# Side-chain swaps in a minibinder for ribosomal protein uS15c

An arginine projects from one helix of the target, its long, charged side chain right beside a glycine that has no side chain at all. Around the pair lie leucines, isoleucines and several lysines. This greasy, positively charged surface belongs to small ribosomal subunit protein uS15c from flowering plants (Mesangiospermae).

Target sequence: MVKNSFISIISQEQEEKEENKGSVEFQVFSFTNKIRRLTSHLGLHKKDFSSQRGLRIILGKRQRLLAYLSKKNRVRYKKLIGQLDIREPKTR

The binder has 68 residues and meets the target with two helices.

Starting binder: SSDDDDREILRLEFATGEQALEILLSTYERIKADDEGGSYSDAEKRRIYDEADRDFDRLERDYERALQ

Predicted complex (target, then binder):
Amino acid sequence: MVKNSFISIISQEQEEKEENKGSVEFQVFSFTNKIRRLTSHLGLHKKDFSSQRGLRIILGKRQRLLAYLSKKNRVRYKKLIGQLDIREPKTR
Amino acid sequence: SSDDDDREILRLEFATGEQALEILLSTYERIKADDEGGSYSDAEKRRIYDEADRDFDRLERDYERALQ
């Protein structure tokens, strides 16, 4: 199980930065956690078209949040994807 | 784009993703009930999936409209 202290640390850092545009990191964290629970514990059938469509919509929205953060503040972006173990797309 | 536009777009993205999660969870619970004792035929399972597709269609239309 993932320790709640890691999640709490991320949330506290965002609350301490009043200039932060709200909760991009928390929103990405929320999506990532929910995606992982759905695919791991709830037994989503990846071969069924409707499940794949829904999952792709959610992943696309998370990618848009990540793209926004990457353009706004690359240091926060790199920290976030490292903390959440999100694989960065390759750049060429 | 302005900061206000960016904030509204981000709120829309997050809300849309949460709605997609709700559609998936509702669909999964209905299909899982069939596995554990509720008996749905293949036709009934198809209807459950078709309903989810219509919900995703509505969600995507609402998202596109909100972007305007």

Every structure and binding outcome here comes from computation, with nothing measured at the bench. Each mutant is compared with the template, meaning the best design so far.

## Tyrosine 63 to glutamate

In what direction, if any, would swapping tyrosine 63 to glutamate move binding?

Prediction: Downward. On the binder's second helix, Tyr63 rests against target Lys61 and hydrogen-bonds to it. Glutamate offers a salt bridge instead, which apparently cannot make up for the ring. Binder Glu18 also loses its bridge to target Lys34.

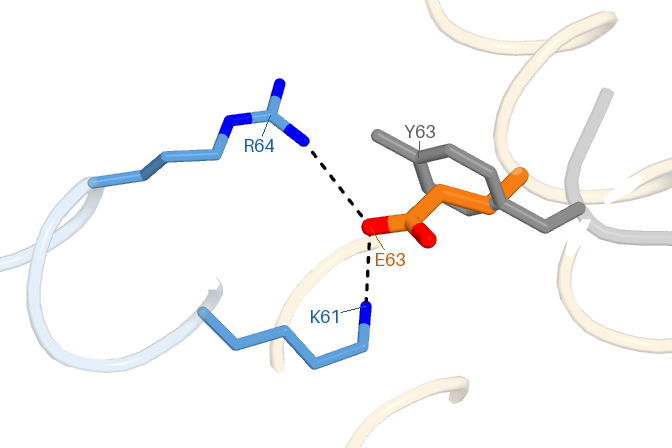
Tyrosine 63 to glutamate, with the old side chain gray, the new one orange, and target Lys61 and Arg64 blue. Only one of the repeated predictions is pictured each time, with dashes for its possible hydrogen bonds; the text goes by what most predictions agree on, which may be fewer bonds.

## Leucine 10 to alanine, glutamate 13 to phenylalanine

With leucine 10 to alanine and glutamate 13 to phenylalanine, does the binder become less sticky?

Prediction: Yes, far less sticky. In the template's first helix, Leu10 touches target Leu65 and Tyr68, while Glu13 pairs with target Lys61 and Arg64. The mutant has no reliable placement. Lost charge pairing could be responsible, but this mutant cannot separate the swaps.

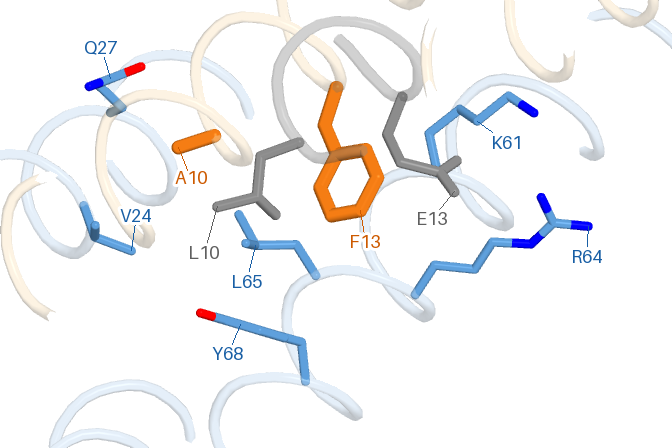
Leucine 10 to alanine and glutamate 13 to phenylalanine, near target Lys61, Arg64, Leu65 and Tyr68.

## Leucine 10 to histidine, phenylalanine 56 to leucine

Can a mutant with leucine 10 to histidine and phenylalanine 56 to leucine out-bind the template?

Prediction: No, it falls far short. One swap puts a polar ring near target Leu65, and the other removes the ring covering target Ser50, Arg53, Gly54 and Ile57. Either might hurt, and no trustworthy complex emerges to show which.

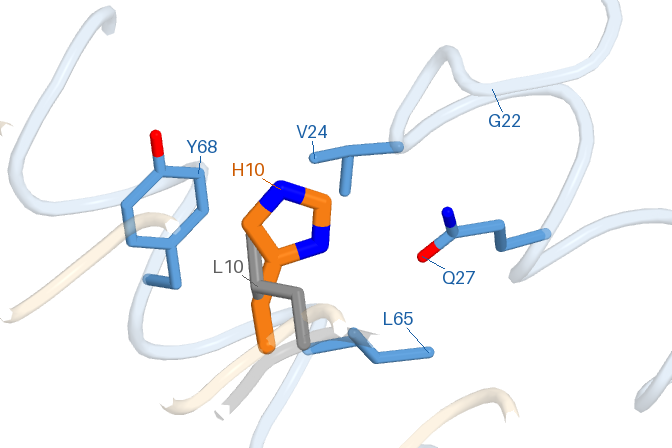
Leucine 10 to histidine, near target Gln27, Leu65 and Tyr68.

## Tyrosine 28 to serine

How would binding shift if the binder took on tyrosine 28 to serine?

Prediction: It would likely weaken. Tyr28, on the binder's first helix, only grazes target Leu42, and serine only grazes target His41. Binder Tyr49 and Asp53 lose their hydrogen bonds to target Ser50, so the effect may be indirect.

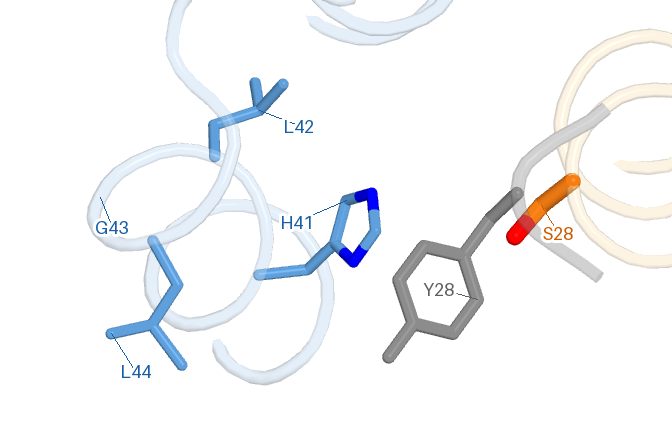
Tyrosine 28 to serine, near target His41, Leu42 and Leu44.

## Alanine 20 to aspartate

Which way, if any, would alanine 20 to aspartate move binding?

Prediction: Sharply downward. Binder Ala20 nestles against target Ile57 and Ile58, and the mutant fails to dock convincingly. Burying a carboxylate against these isoleucines would probably strip away its water with little in return.

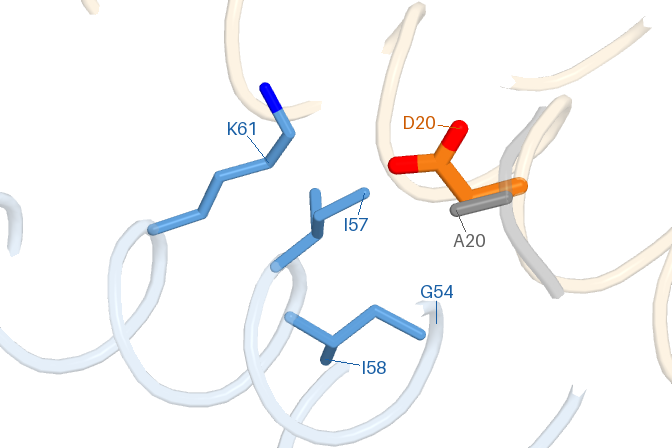
Alanine 20 to aspartate, near target Gly54, Ile57, Ile58 and Lys61.

## Glutamate 13 to phenylalanine, tyrosine 49 to phenylalanine

Does the binder lose stickiness with glutamate 13 to phenylalanine and tyrosine 49 to phenylalanine?

Prediction: Yes, a great deal. Binder Glu13 bridges to target Lys61 and Arg64, while binder Tyr49 touches target Asp48 and makes a backbone hydrogen bond with target Ser50. The mutant's position is uncertain. Both mutants carrying Phe13 fare badly, which casts suspicion on it without isolating it.

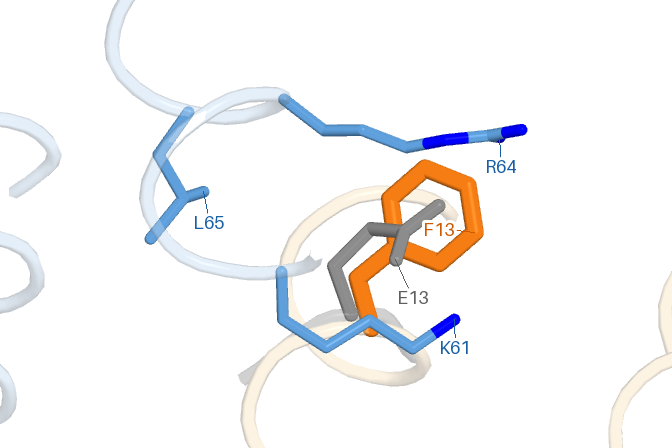
Glutamate 13 to phenylalanine, laid onto the template's pose near target Lys61, Arg64 and Leu65.

## Leucine 24 to lysine, tyrosine 63 to glutamate

Can leucine 24 to lysine, together with tyrosine 63 to glutamate, beat the template?

Prediction: No, it falls short. Binder Leu24 fits against target Leu38, Ser51 and Gly54. Lysine instead forms a salt bridge with target Asp48 and a hydrogen bond with Ser51. The binder shifts, leaving its Glu63 without a steady partner. Since Glu63 hurts alone, the lysine's share is unclear.

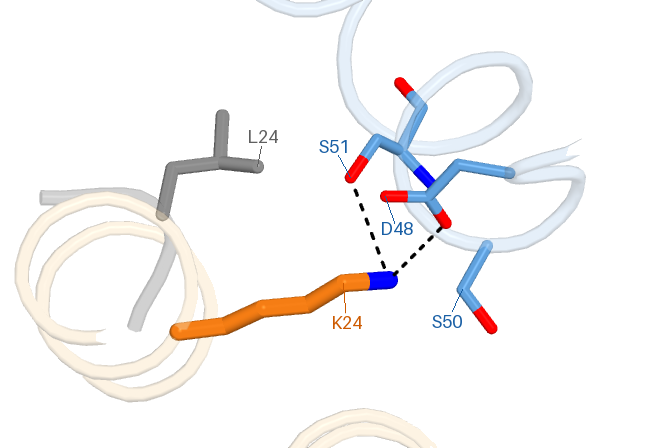
Leucine 24 to lysine, with the old binder laid onto the new pose near target Asp48, Ser50 and Ser51.

## Alanine 52 to histidine

How would binding respond to alanine 52 to histidine?

Prediction: It would likely weaken. Ala52, on the binder's second helix, brushes target Ser50, whereas histidine finds no lasting contact. Binder Ala20 also leaves target Ile57, though the contacts offer no clear cause.

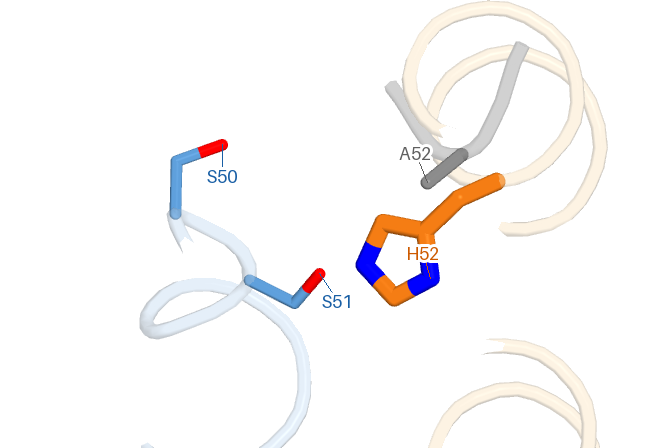
Alanine 52 to histidine, near target Ser50 and Ser51.

## Leucine 10 to alanine

In what direction, if any, would leucine 10 to alanine alone move binding?

Prediction: Upward. Alanine keeps the contact with target Tyr68 and gives up target Leu65, which binder Glu13 now touches. Binder Glu18 and Leu25 also reach target Phe31 and Leu38, respectively. The smaller side chain may let the first helix settle more snugly, and the result points to Phe13 as the problem in the earlier pairing. Ala10 joins the template.

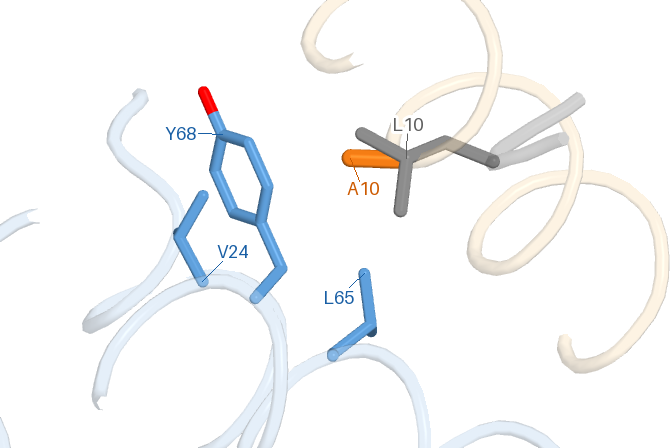
Leucine 10 to alanine, near target Val24, Leu65 and Tyr68.

## Arginine 7 to phenylalanine

With arginine 7 to phenylalanine, does the binder become less sticky?

Prediction: Yes, less sticky. Either side chain merely skims target Tyr68, so local contacts explain little. Farther away, binder Ala20, Tyr49 and Tyr63 lose interactions with target Ile57, Asp48 and Lys61, respectively.

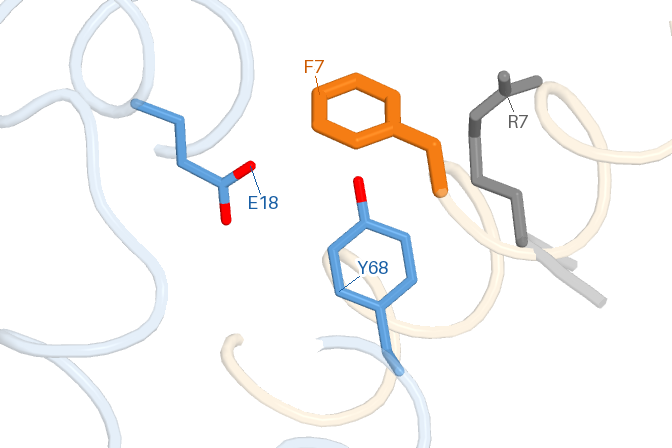
Arginine 7 to phenylalanine, near target Glu18 and Tyr68.

## Phenylalanine 14 to leucine, aspartate 53 to proline

Can a mutant with phenylalanine 14 to leucine and aspartate 53 to proline out-bind the template?

Prediction: No, it falls far short. Binder Phe14 lies against target Gln27, Phe31 and Leu65, and binder Asp53 holds target Ser50 and Arg53. No dependable arrangement appears for the mutant. Proline removes a charge and may distort the second helix, though the lost ring could matter too.

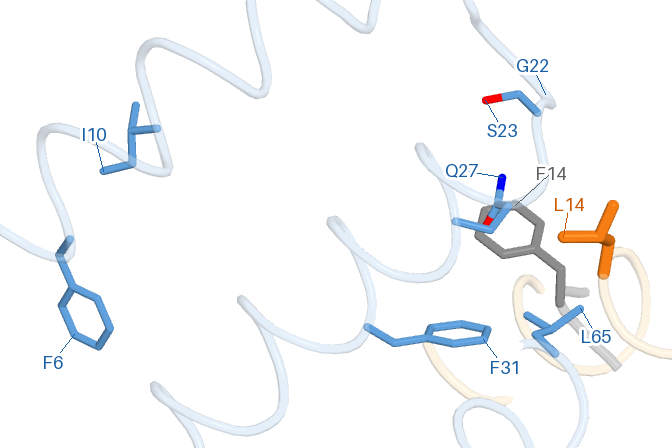
Phenylalanine 14 to leucine, near target Gln27, Phe31 and Leu65.

## Glutamate 13 to aspartate

How would binding shift with glutamate 13 to aspartate?

Prediction: It would probably strengthen. The shorter acid keeps the salt bridge to target Arg64 and the contact with Leu65, and now leans on target Lys61 without bridging to it. One possible advantage is that aspartate has less flexibility to lose on binding. Asp13 is carried forward with Ala10.

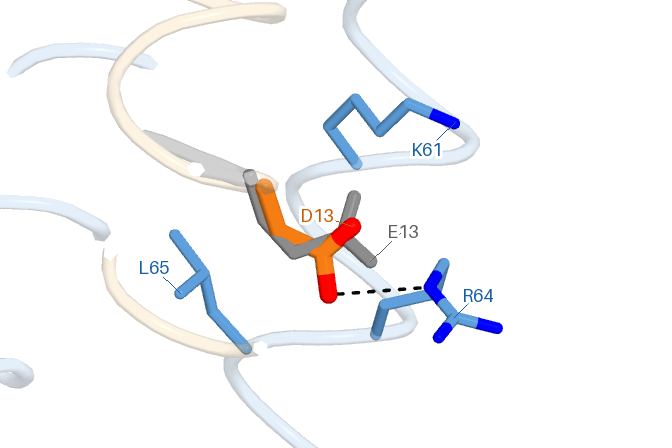
Glutamate 13 to aspartate, near target Lys61, Arg64 and Leu65.

## Aspartate 57 to proline

Which way, if any, would aspartate 57 to proline move binding?

Prediction: Steeply downward. Binder Asp57 forms a salt bridge with target Arg53, the arginine beside the glycine. Proline still touches it but has neither a charge nor the backbone hydrogen a helix needs. Both deficits may contribute as the binder slides into a different position.

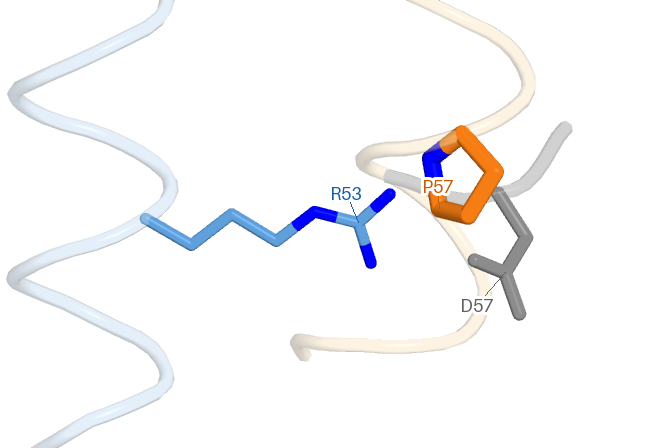
Aspartate 57 to proline, beside target Arg53.

## Phenylalanine 14 to tyrosine, threonine 27 to valine

Does the binder become less sticky with phenylalanine 14 to tyrosine and threonine 27 to valine?

Prediction: No, it becomes stickier. Binder Tyr14 retains the ring's contacts with target Gln27, Phe31 and Leu65. Binder Val27 lightly touches target Asp48 and Ser51, where threonine has no steady contact. Nearby, binder Leu24 gains target Leu55, and binder Tyr28 trades target Leu44 for Leu38 and His41. Neither swap can be credited alone, and both enter the template.

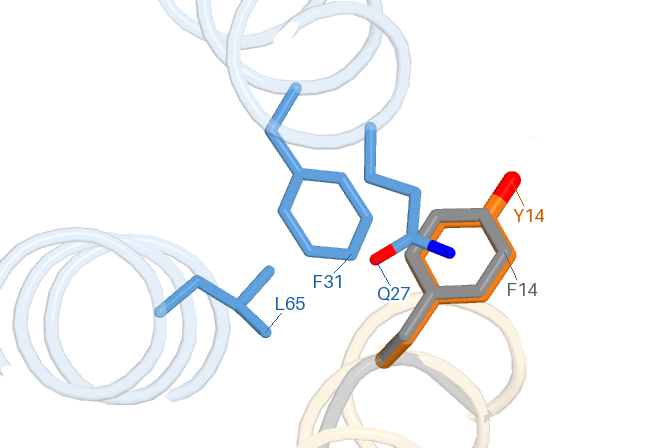
Phenylalanine 14 to tyrosine, near target Gln27, Phe31 and Leu65.

## Isoleucine 9 to tryptophan

Can the isoleucine 9 to tryptophan mutant out-bind the template?

Prediction: No, it trails by a wide margin. Binder Ile9 hardly reaches target Arg64, yet with tryptophan the binder cannot be placed with confidence. The large ring might crowd this edge, but the contacts do not settle it.

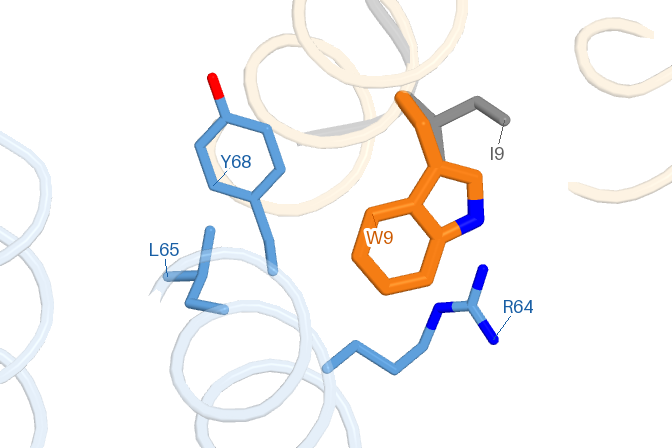
Isoleucine 9 to tryptophan, laid onto the template's pose near target Arg64, Leu65 and Tyr68.

## Phenylalanine 56 to tyrosine

How would binding shift if the binder took on phenylalanine 56 to tyrosine?

Prediction: It would probably not shift. The ring still covers target Arg53, Gly54 and Ile57, and adds hydrogen bonds to the backbone of target Ser50 and Gly54. Binder Tyr49 and Asp53 lose theirs to Ser50, perhaps cancelling the gain. The template keeps Phe56.

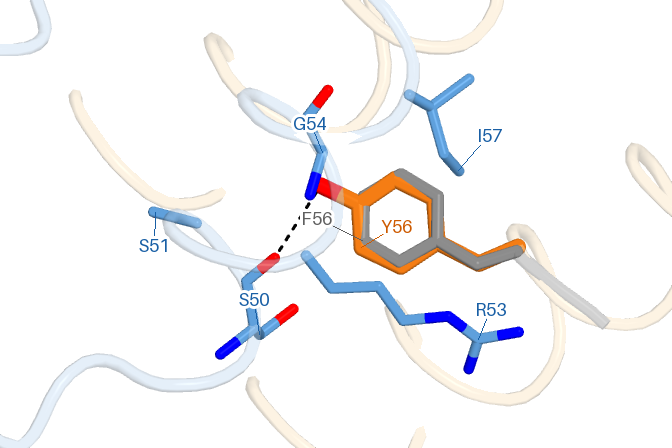
Phenylalanine 56 to tyrosine, near target Ser50, Arg53, Gly54 and Ile57.

## Alanine 10 to leucine, tyrosine 63 to phenylalanine

In what direction, if any, would alanine 10 to leucine plus tyrosine 63 to phenylalanine move binding?

Prediction: Far downward. Leucine restores bulk beside target Tyr68, and phenylalanine lacks the hydroxyl with which binder Tyr63 now bonds to target Arg64. No credible complex forms in the model. Leucine is already the poorer choice at position 10, so the hydroxyl's importance remains uncertain.

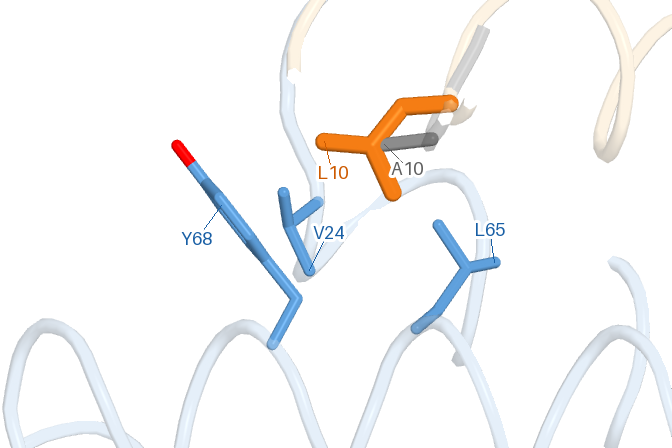
Alanine 10 to leucine, near target Val24, Leu65 and Tyr68.

## Phenylalanine 56 to glutamate

With phenylalanine 56 to glutamate, does the binder lose stickiness?

Prediction: Yes, it is much less sticky. Glutamate still touches target Arg53 and Ile57 and bonds to the backbone of Gly54, while binder Tyr49 and Asp53 lose their hydrogen bonds to target Ser50. The tyrosine mutant loses those too and ties, so the missing ring or the added charge is the likelier cause.

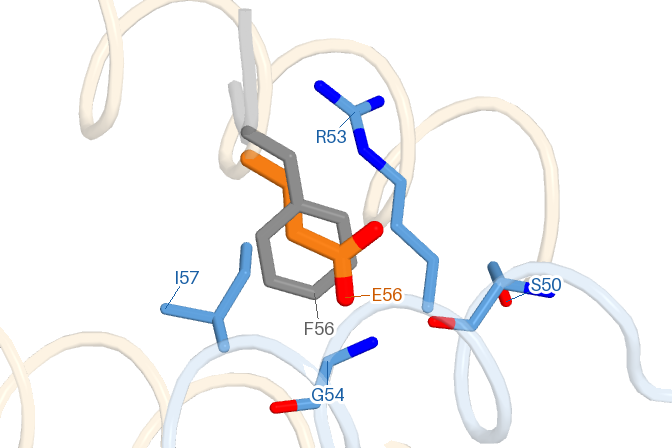
Phenylalanine 56 to glutamate, near target Ser50, Arg53, Gly54 and Ile57.

## Alanine 10 to leucine, tyrosine 49 to arginine

Can alanine 10 to leucine, paired with tyrosine 49 to arginine, beat the template?

Prediction: No, it falls far short. Binder Leu10 regains target Leu65, and binder Arg49 keeps the contact with target Asp48 and the backbone hydrogen bond with Ser50. But the binder moves, pulling its Tyr14, Glu18 and Tyr28 off target Leu65, Phe31 and Leu38, respectively. Leucine may be propping the first helix away, although arginine could share the blame.

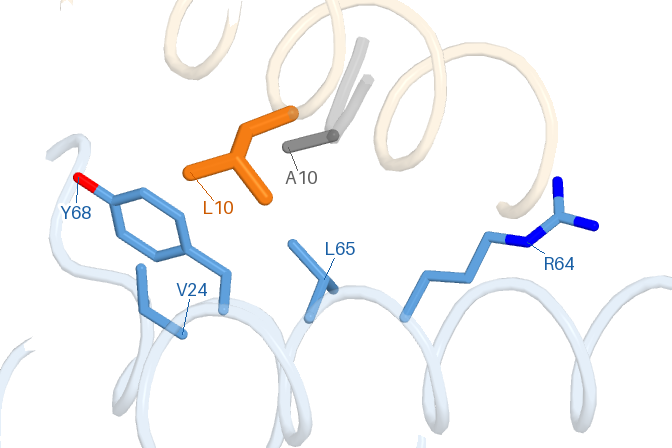
Alanine 10 to leucine, near target Val24, Arg64, Leu65 and Tyr68.

## The resulting design

The best design overall carries leucine 10 to alanine, glutamate 13 to aspartate, phenylalanine 14 to tyrosine and threonine 27 to valine. Its predicted binding is far better than the starting binder's, and its interface is modelled with confidence.

Final binder: SSDDDDREIARLDYATGEQALEILLSVYERIKADDEGGSYSDAEKRRIYDEADRDFDRLERDYERALQ

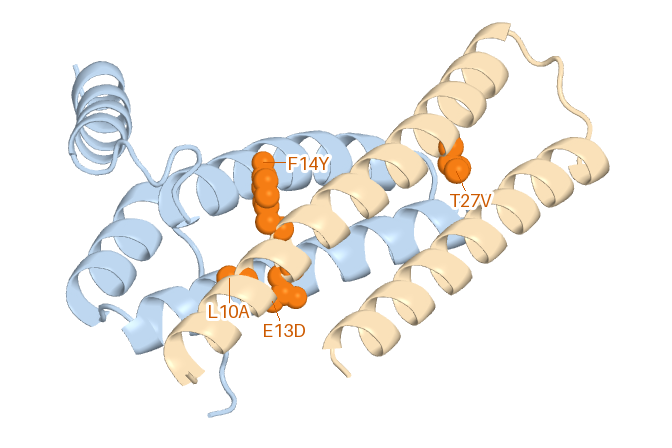
The whole final complex, with the target pale blue, the binder pale orange, and side chains that differ from the start as orange spheres.

## What this target wants from a binder

On the binder's first helix, the predictions favor alanine at position 10, facing target Tyr68, and a short acid at 13, facing target Arg64. The best design also sets an aromatic ring at 14 against target Phe31 and Leu65, as a tyrosine that arrives together with valine at 27. Its Ala20, Leu21, Leu24, Leu25 and Tyr28 cover the greasy stretch around target Leu38, Leu55, Ile57 and Ile58.

On the second helix, they favor phenylalanine or tyrosine at 56, lying over target Gly54, with binder Asp53, Asp57 and Glu60 gathered around target Arg53. Tyrosines at 49 and 63 hold the two ends, at target Ser50 and Lys61.

The predictions argue against prolines in the second helix, acids at 20, 56 or 63, serine at 28, and large rings at the fringe positions 7, 9 and 52, and probably at 13. Although the target is rich in positive charge, acids appear to suit it where they meet its arginines without displacing hydrophobic packing.